# Side-chain swaps in a minibinder against a cyanobacterial plasmid stabilization protein

The binder covered a surface of strands, flanked by helices and a loop, on a plasmid stabilization system protein from Cyanophyceae. The target sequence may represent a single domain. The 68-residue binder comprised two helices, a short strand and a third helix.

Target: MYSIRLLAAVYDERKVLPGNVRQRMKNLIESLAQAPRPHNSIELNLEGVDIDWEIRRIRLGGWRVIYAIDEEFQQVAVLGIRKRPPYDYEDISDLLANLE

Starting binder: MSEEERRAALEDARLKSMANRLFRLIDEIEASPNASPARRREARELLDEYLRFARARGAIHDAKDWDQ

Structure prediction before any mutation:
Amino acid sequence: MYSIRLLAAVYDERKVLPGNVRQRMKNLIESLAQAPRPHNSIELNLEGVDIDWEIRRIRLGGWRVIYAIDEEFQQVAVLGIRKRPPYDYEDISDLLANLE
Amino acid sequence: MSEEERRAALEDARLKSMANRLFRLIDEIEASPNASPARRREARELLDEYLRFARARGAIHDAKDWDQ
Repeated sequence: MYSIRLLAAVYDERKVLPGNVRQRMKNLIESLAQAPRPHNSIELNLEGVDIDWEIRRIRLGGWRVIYAIDEEFQQVAVLGIRKRPPYDYEDISDLLANLE
Repeated sequence: MSEEERRAALEDARLKSMANRLFRLIDEIEASPNASPARRREARELLDEYLRFARARGAIHDAKDWDQ
């Protein structure tokens, strides 16, 4: 069982999540305690020679959870919940694409 | 504003700056599979600094606090 910690940035970021995304994100984060490397996670290559932390990313809708695993102490630190770079669907290009 | 409040605001601003820089670097690395080793090392060093600083400031919360 891994302990789950949230950095302060996550605490603020959770407030702007849509309600259904917020709950799904909560459930996802809690599940990392049992299995911190789910099949839909990707390890981020931030390799140095002396690495204490394994960094992974999971996508949930248009959002990403980025977290660090400390295997020695069996801890997961959630580093942030970040939206992908903005896609603005409100311009004329998106409208024309939908019309075909 | 007390000296303690001023110091806390500066520390909070530092944490936010580190987080923004870190996630910008991560975005660059994910957008470019051939990101240089120097860029990847920069991101790792910033991550280590961010976690160390956040831990020292008590800016790490138990996941049970999510609903608060």

All structures, and every reported gain, loss or tie, were computed rather than measured. Each mutant was built on and compared with the incumbent, the best design up to that point.

## 1. F23H, I29T, L51Q and D65R

The binder with F23H, I29T, L51Q and D65R was predicted to underperform the incumbent by far, and could not be placed reliably on the target. Binder Phe23 had rested on target Ile66, Leu79, Gly80 and Arg82, and binder Leu51 on target Leu7, Trp53 and Leu79. The other two positions had been peripheral. Polar side chains on these greasy patches were a plausible cause, although no swap was isolated.

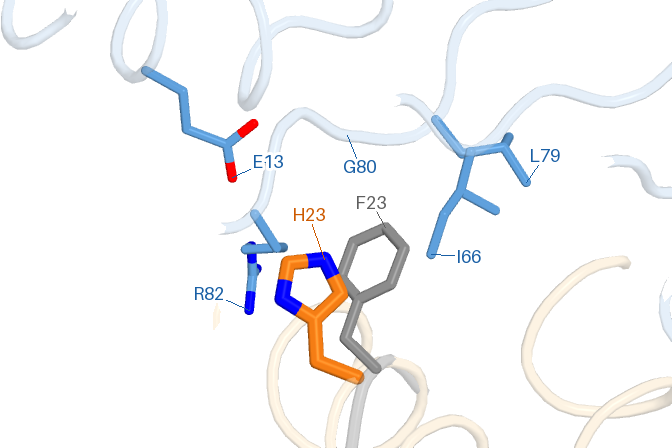
F23H, laid onto the earlier pose, near target Ile66, Leu79, Gly80 and Arg82, with the old side chain gray, the new one orange and target residues blue. Only one of the repeated predictions is pictured each time, with dashes for its possible hydrogen bonds; only those that persist from model to model count as bonds in the text.

## 2. E4K

Carrying E4K, the binder was essentially unchanged in predicted binding. Neither glutamate nor lysine at this first-helix position made a lasting target contact, which probably explained why the charge reversal was tolerated.

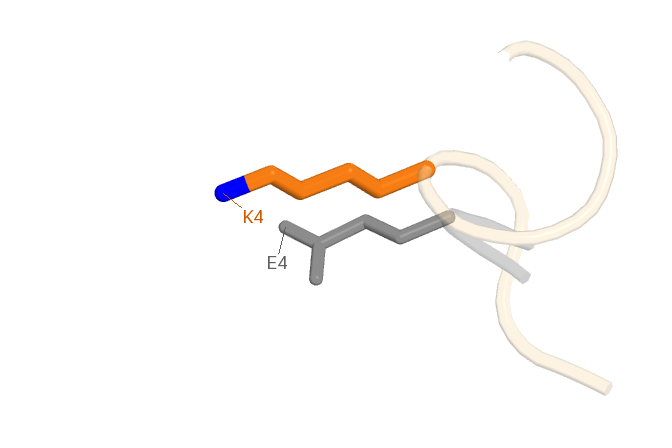
E4K, with no target residue close enough to be drawn.

## 3. A8T

A8T was expected to leave the complex about as stable as before. Both side chains lay away from the target, on the first helix. Elsewhere, binder Asp65 met target Tyr11 and binder Trp66 lost a backbone hydrogen bond to target Arg22, with no evident net effect.

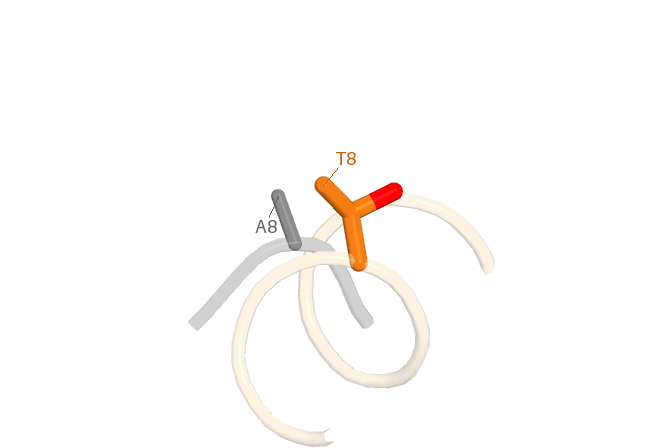
A8T, with no target residue near enough to be shown.

## 4. D62E

When D62E was made, predicted binding stayed put. On the binder's strand, Asp62 had formed a salt bridge with target Arg5. The longer glutamate instead lay against Arg5 and made a backbone hydrogen bond to target Tyr11. The bridge therefore seemed dispensable or readily compensated.

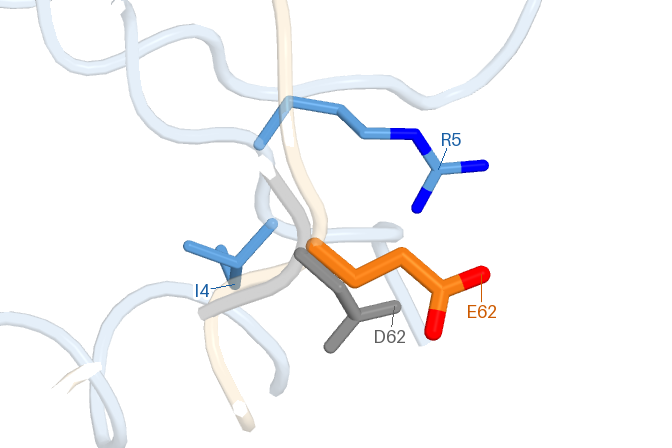
D62E beside target Ile4 and Arg5.

## 5. R44Y, L47E and A59E

With the incumbent as the baseline, R44Y, L47E and A59E sharply lowered predicted affinity, and no trustworthy binding arrangement emerged. Binder Arg44 had contacted target Leu46, Ile51 and the Trp53 backbone, while binder Ala59 had paired backbones with target Ala8. Binder Leu47, on the second helix, had sat against target Ile55 and Leu79. Burying a carboxylate there would be costly, making L47E a likely but unproven cause.

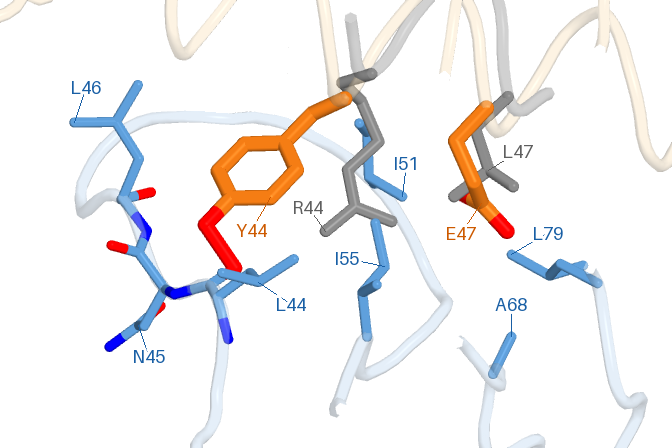
R44Y and L47E among target Leu46, Ile51, Ile55 and Leu79.

## 6. I60Y

The binder with I60Y roughly matched the incumbent in predicted binding. Tyrosine lay across target Arg5 and Leu7, as isoleucine had. This strand position apparently had room for a ring but gained nothing from it.

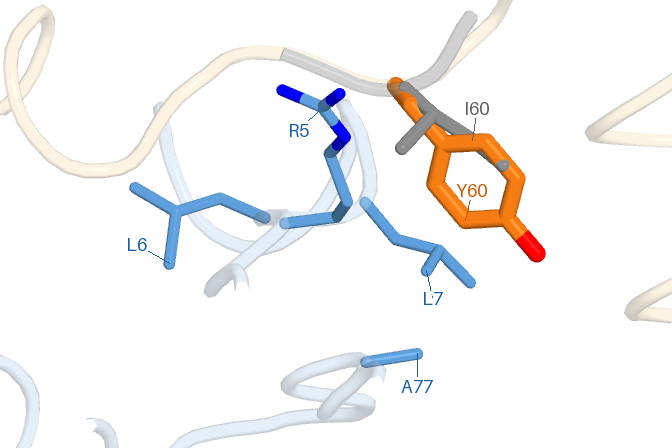
I60Y next to target Arg5, Leu6 and Leu7.

## 7. E30K, R44N and A54G

Carrying E30K, R44N and A54G, the binder was severely impaired in predicted binding, and its placement became uncertain. Binder Glu30 had formed salt bridges with target Arg57 and Arg64, which would be expected to repel a lysine. Glycine removed the methyl group that had touched target Leu7 and may have loosened the second helix, while asparagine shortened the side chain facing target Leu46 and Ile51. These effects could not be separated.

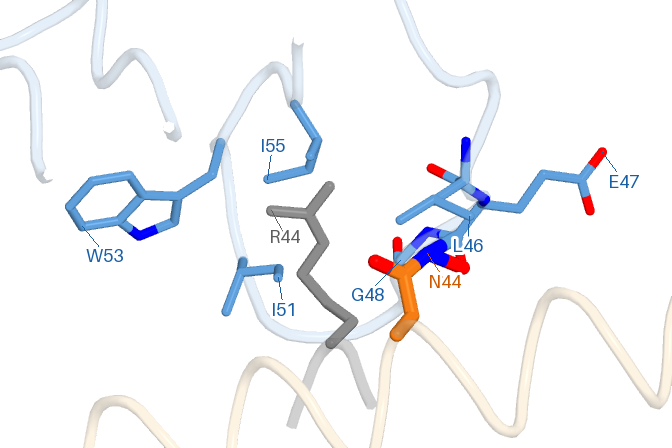
R44N near target Leu46, Ile51 and Trp53.

## 8. R44G, H61Y, A63M and D65V

R44G, H61Y, A63M and D65V were together expected to strengthen the complex, and this mutant became the incumbent. Binder Met63 reached beyond target Ile4, which alanine had touched, to target Leu6, Ile29 and Glu30. Binder Tyr61 kept its backbone bond to target Leu6 and its contact with Ala8, and added target Tyr11. Binder Val65 also settled against Tyr11 and made a backbone hydrogen bond to target Arg14.

Gly44 gave up most of the binder arginine's contacts, so that side chain was not essential here. Greater nonpolar coverage around the strand and third helix probably outweighed the loss, but no single swap could be credited.

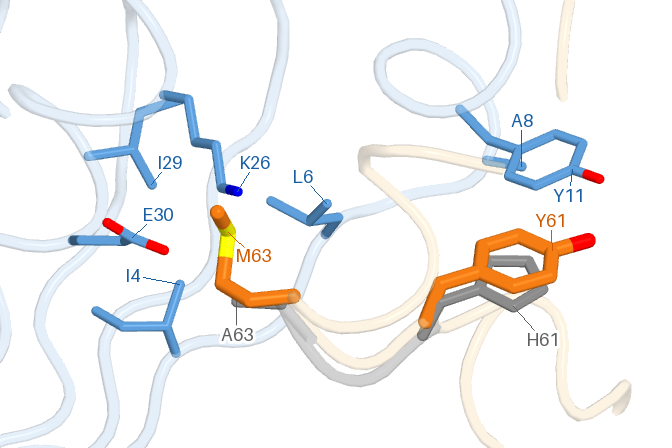
H61Y and A63M with target Ile4, Leu6, Ala8, Tyr11, Ile29 and Glu30.

## 9. E30N

When E30N was made, predicted binding held about level. Asparagine still touched target Arg57 but lost target Leu44 and the salt bridges to target Arg57 and Arg64. Meanwhile, binder Ile29 reached Leu44 and binder Asp62 regained a salt bridge with target Arg5. A negative charge at binder position 30 thus appeared optional, and the incumbent retained its glutamate.

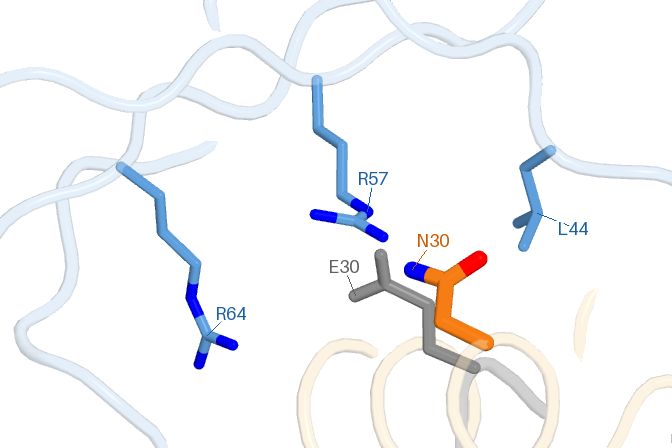
E30N facing target Leu44, Arg57 and Arg64.

## 10. Y61L

Relative to the incumbent, Y61L raised predicted affinity and was carried forward. Leucine preserved the backbone bond to target Leu6 and the packing against target Ala8 and Tyr11. Farther away, binder Asp27 and Ala31 engaged target Tyr87 and binder Asp62 bridged to target Arg5, while binder Trp66 lost its hydrogen bonds with target Arg22. The smaller aliphatic side chain may have let the binder seat better, although the local contacts did not show why.

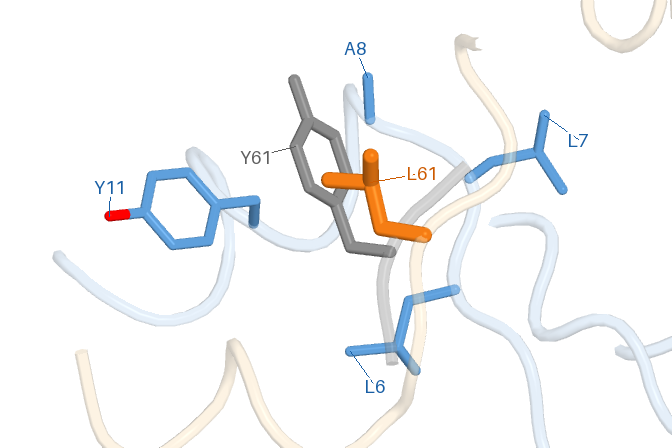
Y61L beside target Leu6, Ala8 and Tyr11.

## 11. L61S

The binder with L61S was predicted to underperform the incumbent. Serine maintained the backbone bond to target Leu6 but no longer covered target Ala8 or Tyr11, and the salt bridge from binder Asp62 to target Arg5 lapsed. Backbone pairing alone seemed insufficient to get the most from this position, which also benefited from nonpolar bulk.

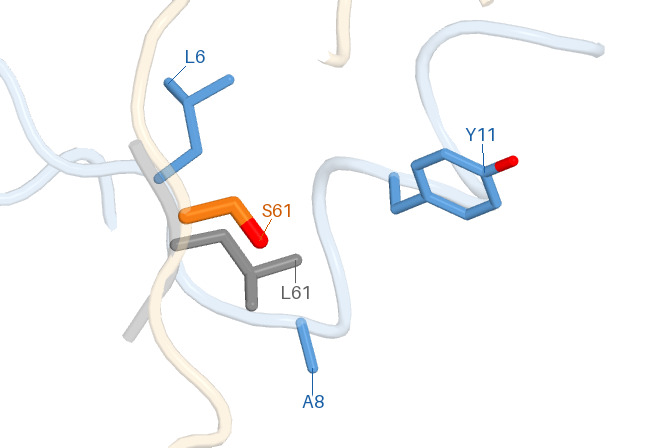
L61S with target Leu6, Ala8 and Tyr11.

## 12. P37I, L61V and W66Y

Carrying P37I, L61V and W66Y, the binder was greatly impaired in predicted binding. On the third helix, Trp66 had nestled among target Arg14, Leu17, Arg22, Met25, Lys26, Ile29 and Ile81. Tyrosine retained only Lys26. Binder Val61 also lost target Ala8, while binder Ile37 gained packing against target Glu47. Vacating the tryptophan's pocket was the likeliest cause, though W66Y was not tested alone.

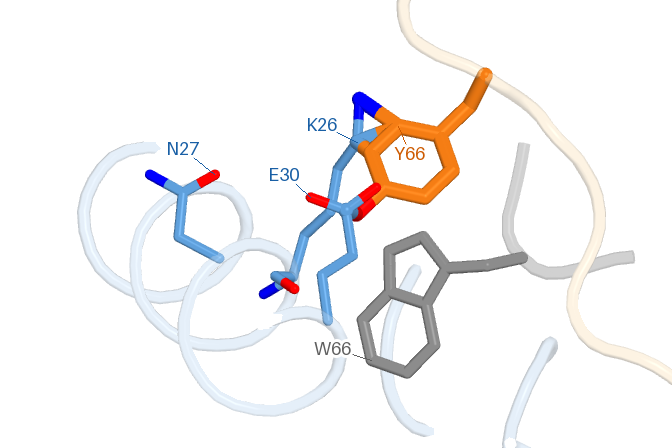
W66Y, with the old binder laid onto the new pose, near target Lys26, Asn27 and Glu30.

## 13. F23M, A31S and D48L

F23M, A31S and D48L were expected to strengthen the complex, and the mutant replaced the incumbent. Binder Met23 kept the phenylalanine's contacts with target Ile66, Leu79 and Arg82, losing Gly80. Binder Leu48 met target Val49, whereas aspartate had only grazed target Ile51. Binder Ser31 largely withdrew from target Tyr87. Replacing a charge with leucine beside the target's hydrophobic loop may have helped, as may methionine's flexibility, but their shares were unresolved.

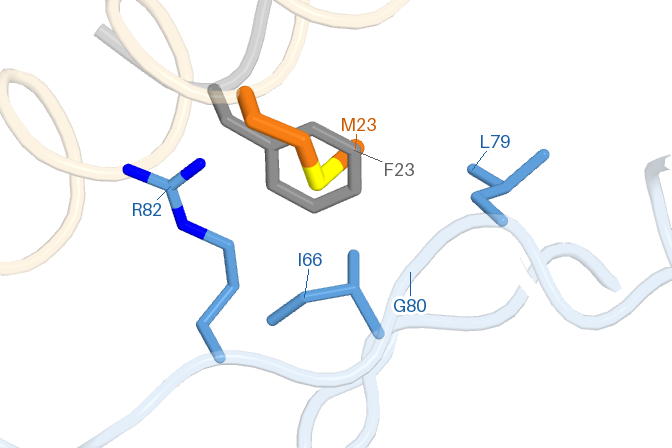
F23M against target Ile66, Leu79, Gly80 and Arg82.

## 14. S31R

When S31R was made, predicted binding scarcely moved. The longer arginine, on the first helix, reached target Tyr87, which serine had only brushed. This peripheral contact appeared to contribute little, and serine was retained.

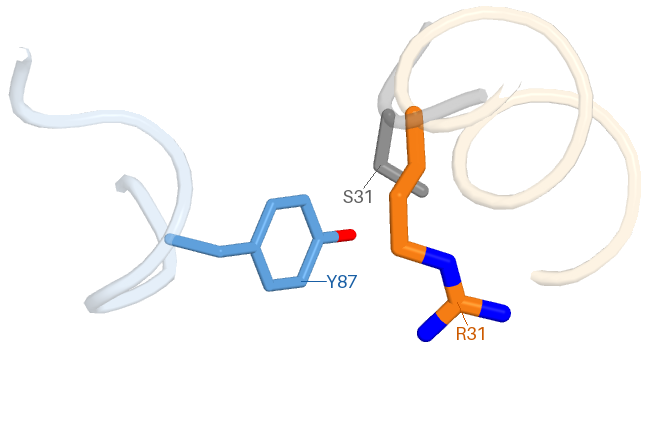
S31R next to target Tyr87.

## 15. L61Y

Measured against the incumbent's computed baseline, L61Y markedly lowered predicted affinity. Tyrosine had the same partners as leucine, target Leu6, Ala8 and Tyr11, but binder Met63 lost its backbone bond to target Ile4. Binder Val65 and Trp66 gained hydrogen bonds to target Arg14 and Arg22, respectively. The ring may have disturbed the adjacent backbone pairing. The preference for leucine agreed with mutant 10, although the contacts did not fully explain its size.

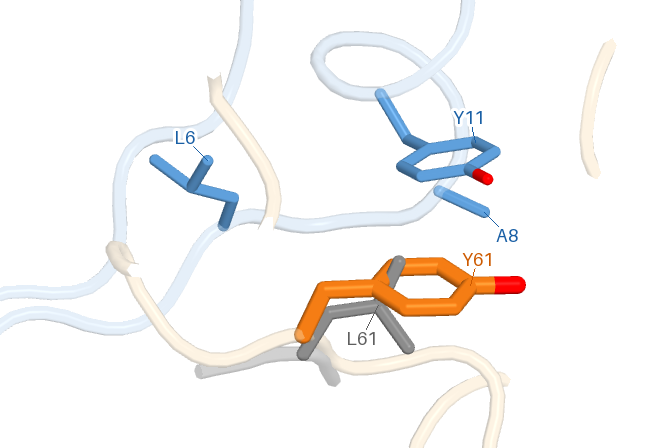
L61Y near target Leu6, Ala8 and Tyr11.

## 16. L25M, S31R and L61Y

The binder with L25M, S31R and L61Y was predicted to fall far short of the incumbent. Neither binder Met25 nor Arg31 held a persistent target contact. Tyr61 kept leucine's partners, but the bond between binder Met63 and the target Ile4 backbone disappeared again, and binder Ile29 and Leu47 left target Leu46. Since S31R alone had been neutral and L61Y alone strongly unfavorable, the tyrosine probably accounted for the decline.

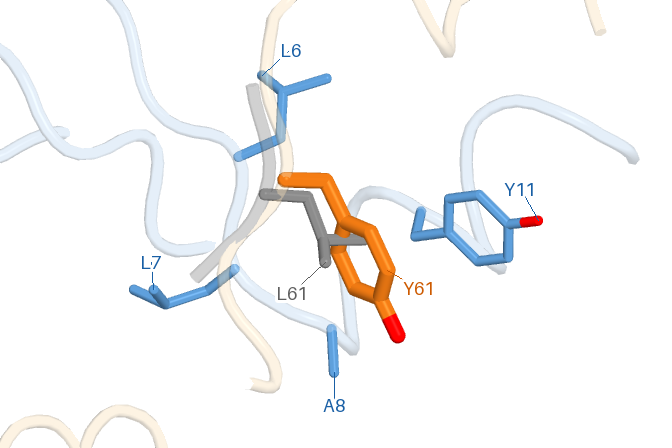
L61Y with target Leu6, Leu7, Ala8 and Tyr11.

## 17. I26Q, E30Y, R41N and L51M

Carrying I26Q, E30Y, R41N and L51M, the binder was impaired in predicted binding. Binder Gln26 stayed against target Ile66 and hydrogen-bonded to target Arg57. Binder Tyr30 added packing on target Ile42 but forfeited the salt bridges to target Arg57 and Arg64. Binder Asn41 paired backbones with target Glu47, and binder Met51 added target Leu7 to its contact with Trp53.

Because E30N had been tolerated, the missing charge was an incomplete explanation. A polar glutamine beside Ile66 may have been costly, as may the departure of binder Ile29 and Ala43 from target Leu46. No swap was isolated.

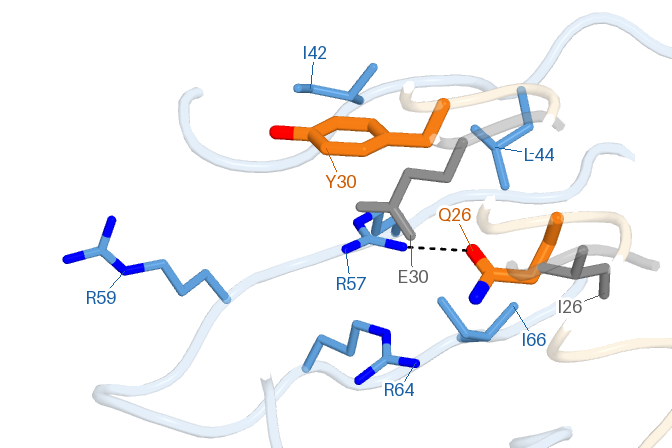
E30Y and I26Q among target Ile42, Leu44, Arg57, Arg64 and Ile66.

## Final design and interface preferences

Mutant 13 was the best design overall, with a confidently modelled interface and far better predicted binding than the start. It carried F23M, A31S, R44G, D48L, H61L, A63M and D65V.

Final binder: MSEEERRAALEDARLKSMANRLMRLIDEIESSPNASPARRREAGELLLEYLRFARARGAILDMKVWDQ

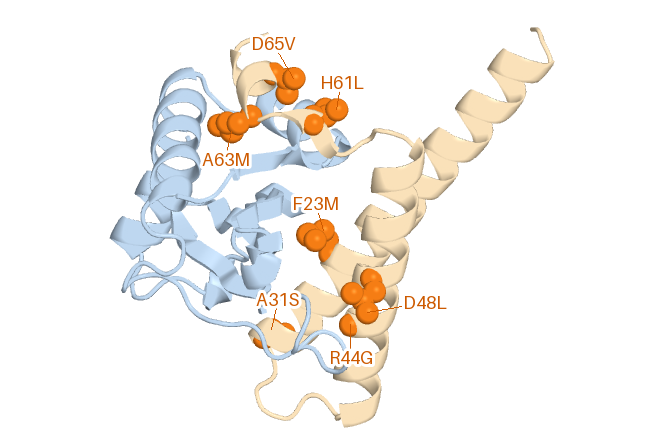
The final complex, with the target pale blue, the binder pale orange and side chains that differ from the start as orange spheres.

The predictions favored a binder strand paired with the target backbone at Ile4, Leu6 and Ala8, dressed with suitably sized nonpolar side chains. The clearest preference was for leucine at binder position 61, over target Ala8 and Tyr11, where serine seemed too small and tyrosine fitted less well. Evidence from combined swaps also supported binder Met63 against target Ile4, Leu6 and Ile29, binder Val65 against target Tyr11, and binder Trp66 in the pocket lined by target Leu17, Met25 and Ile81.

Along the first two helices, the favored designs placed hydrophobic residues at binder positions 23, 26, 47, 48 and 51, covering target Val49, Trp53, Ile55, Ile66 and Leu79. Binder Asp27 and Glu30 complemented a cluster of target arginines, although neutral asparagine also served at position 30. Binder positions 4, 8, 31, 60 and 62 tolerated the swaps tried. The predictions argued against serine or tyrosine at binder position 61 and, less directly, against polar groups on the hydrophobic patches, lysine facing the arginines, and replacing the binder's Trp66.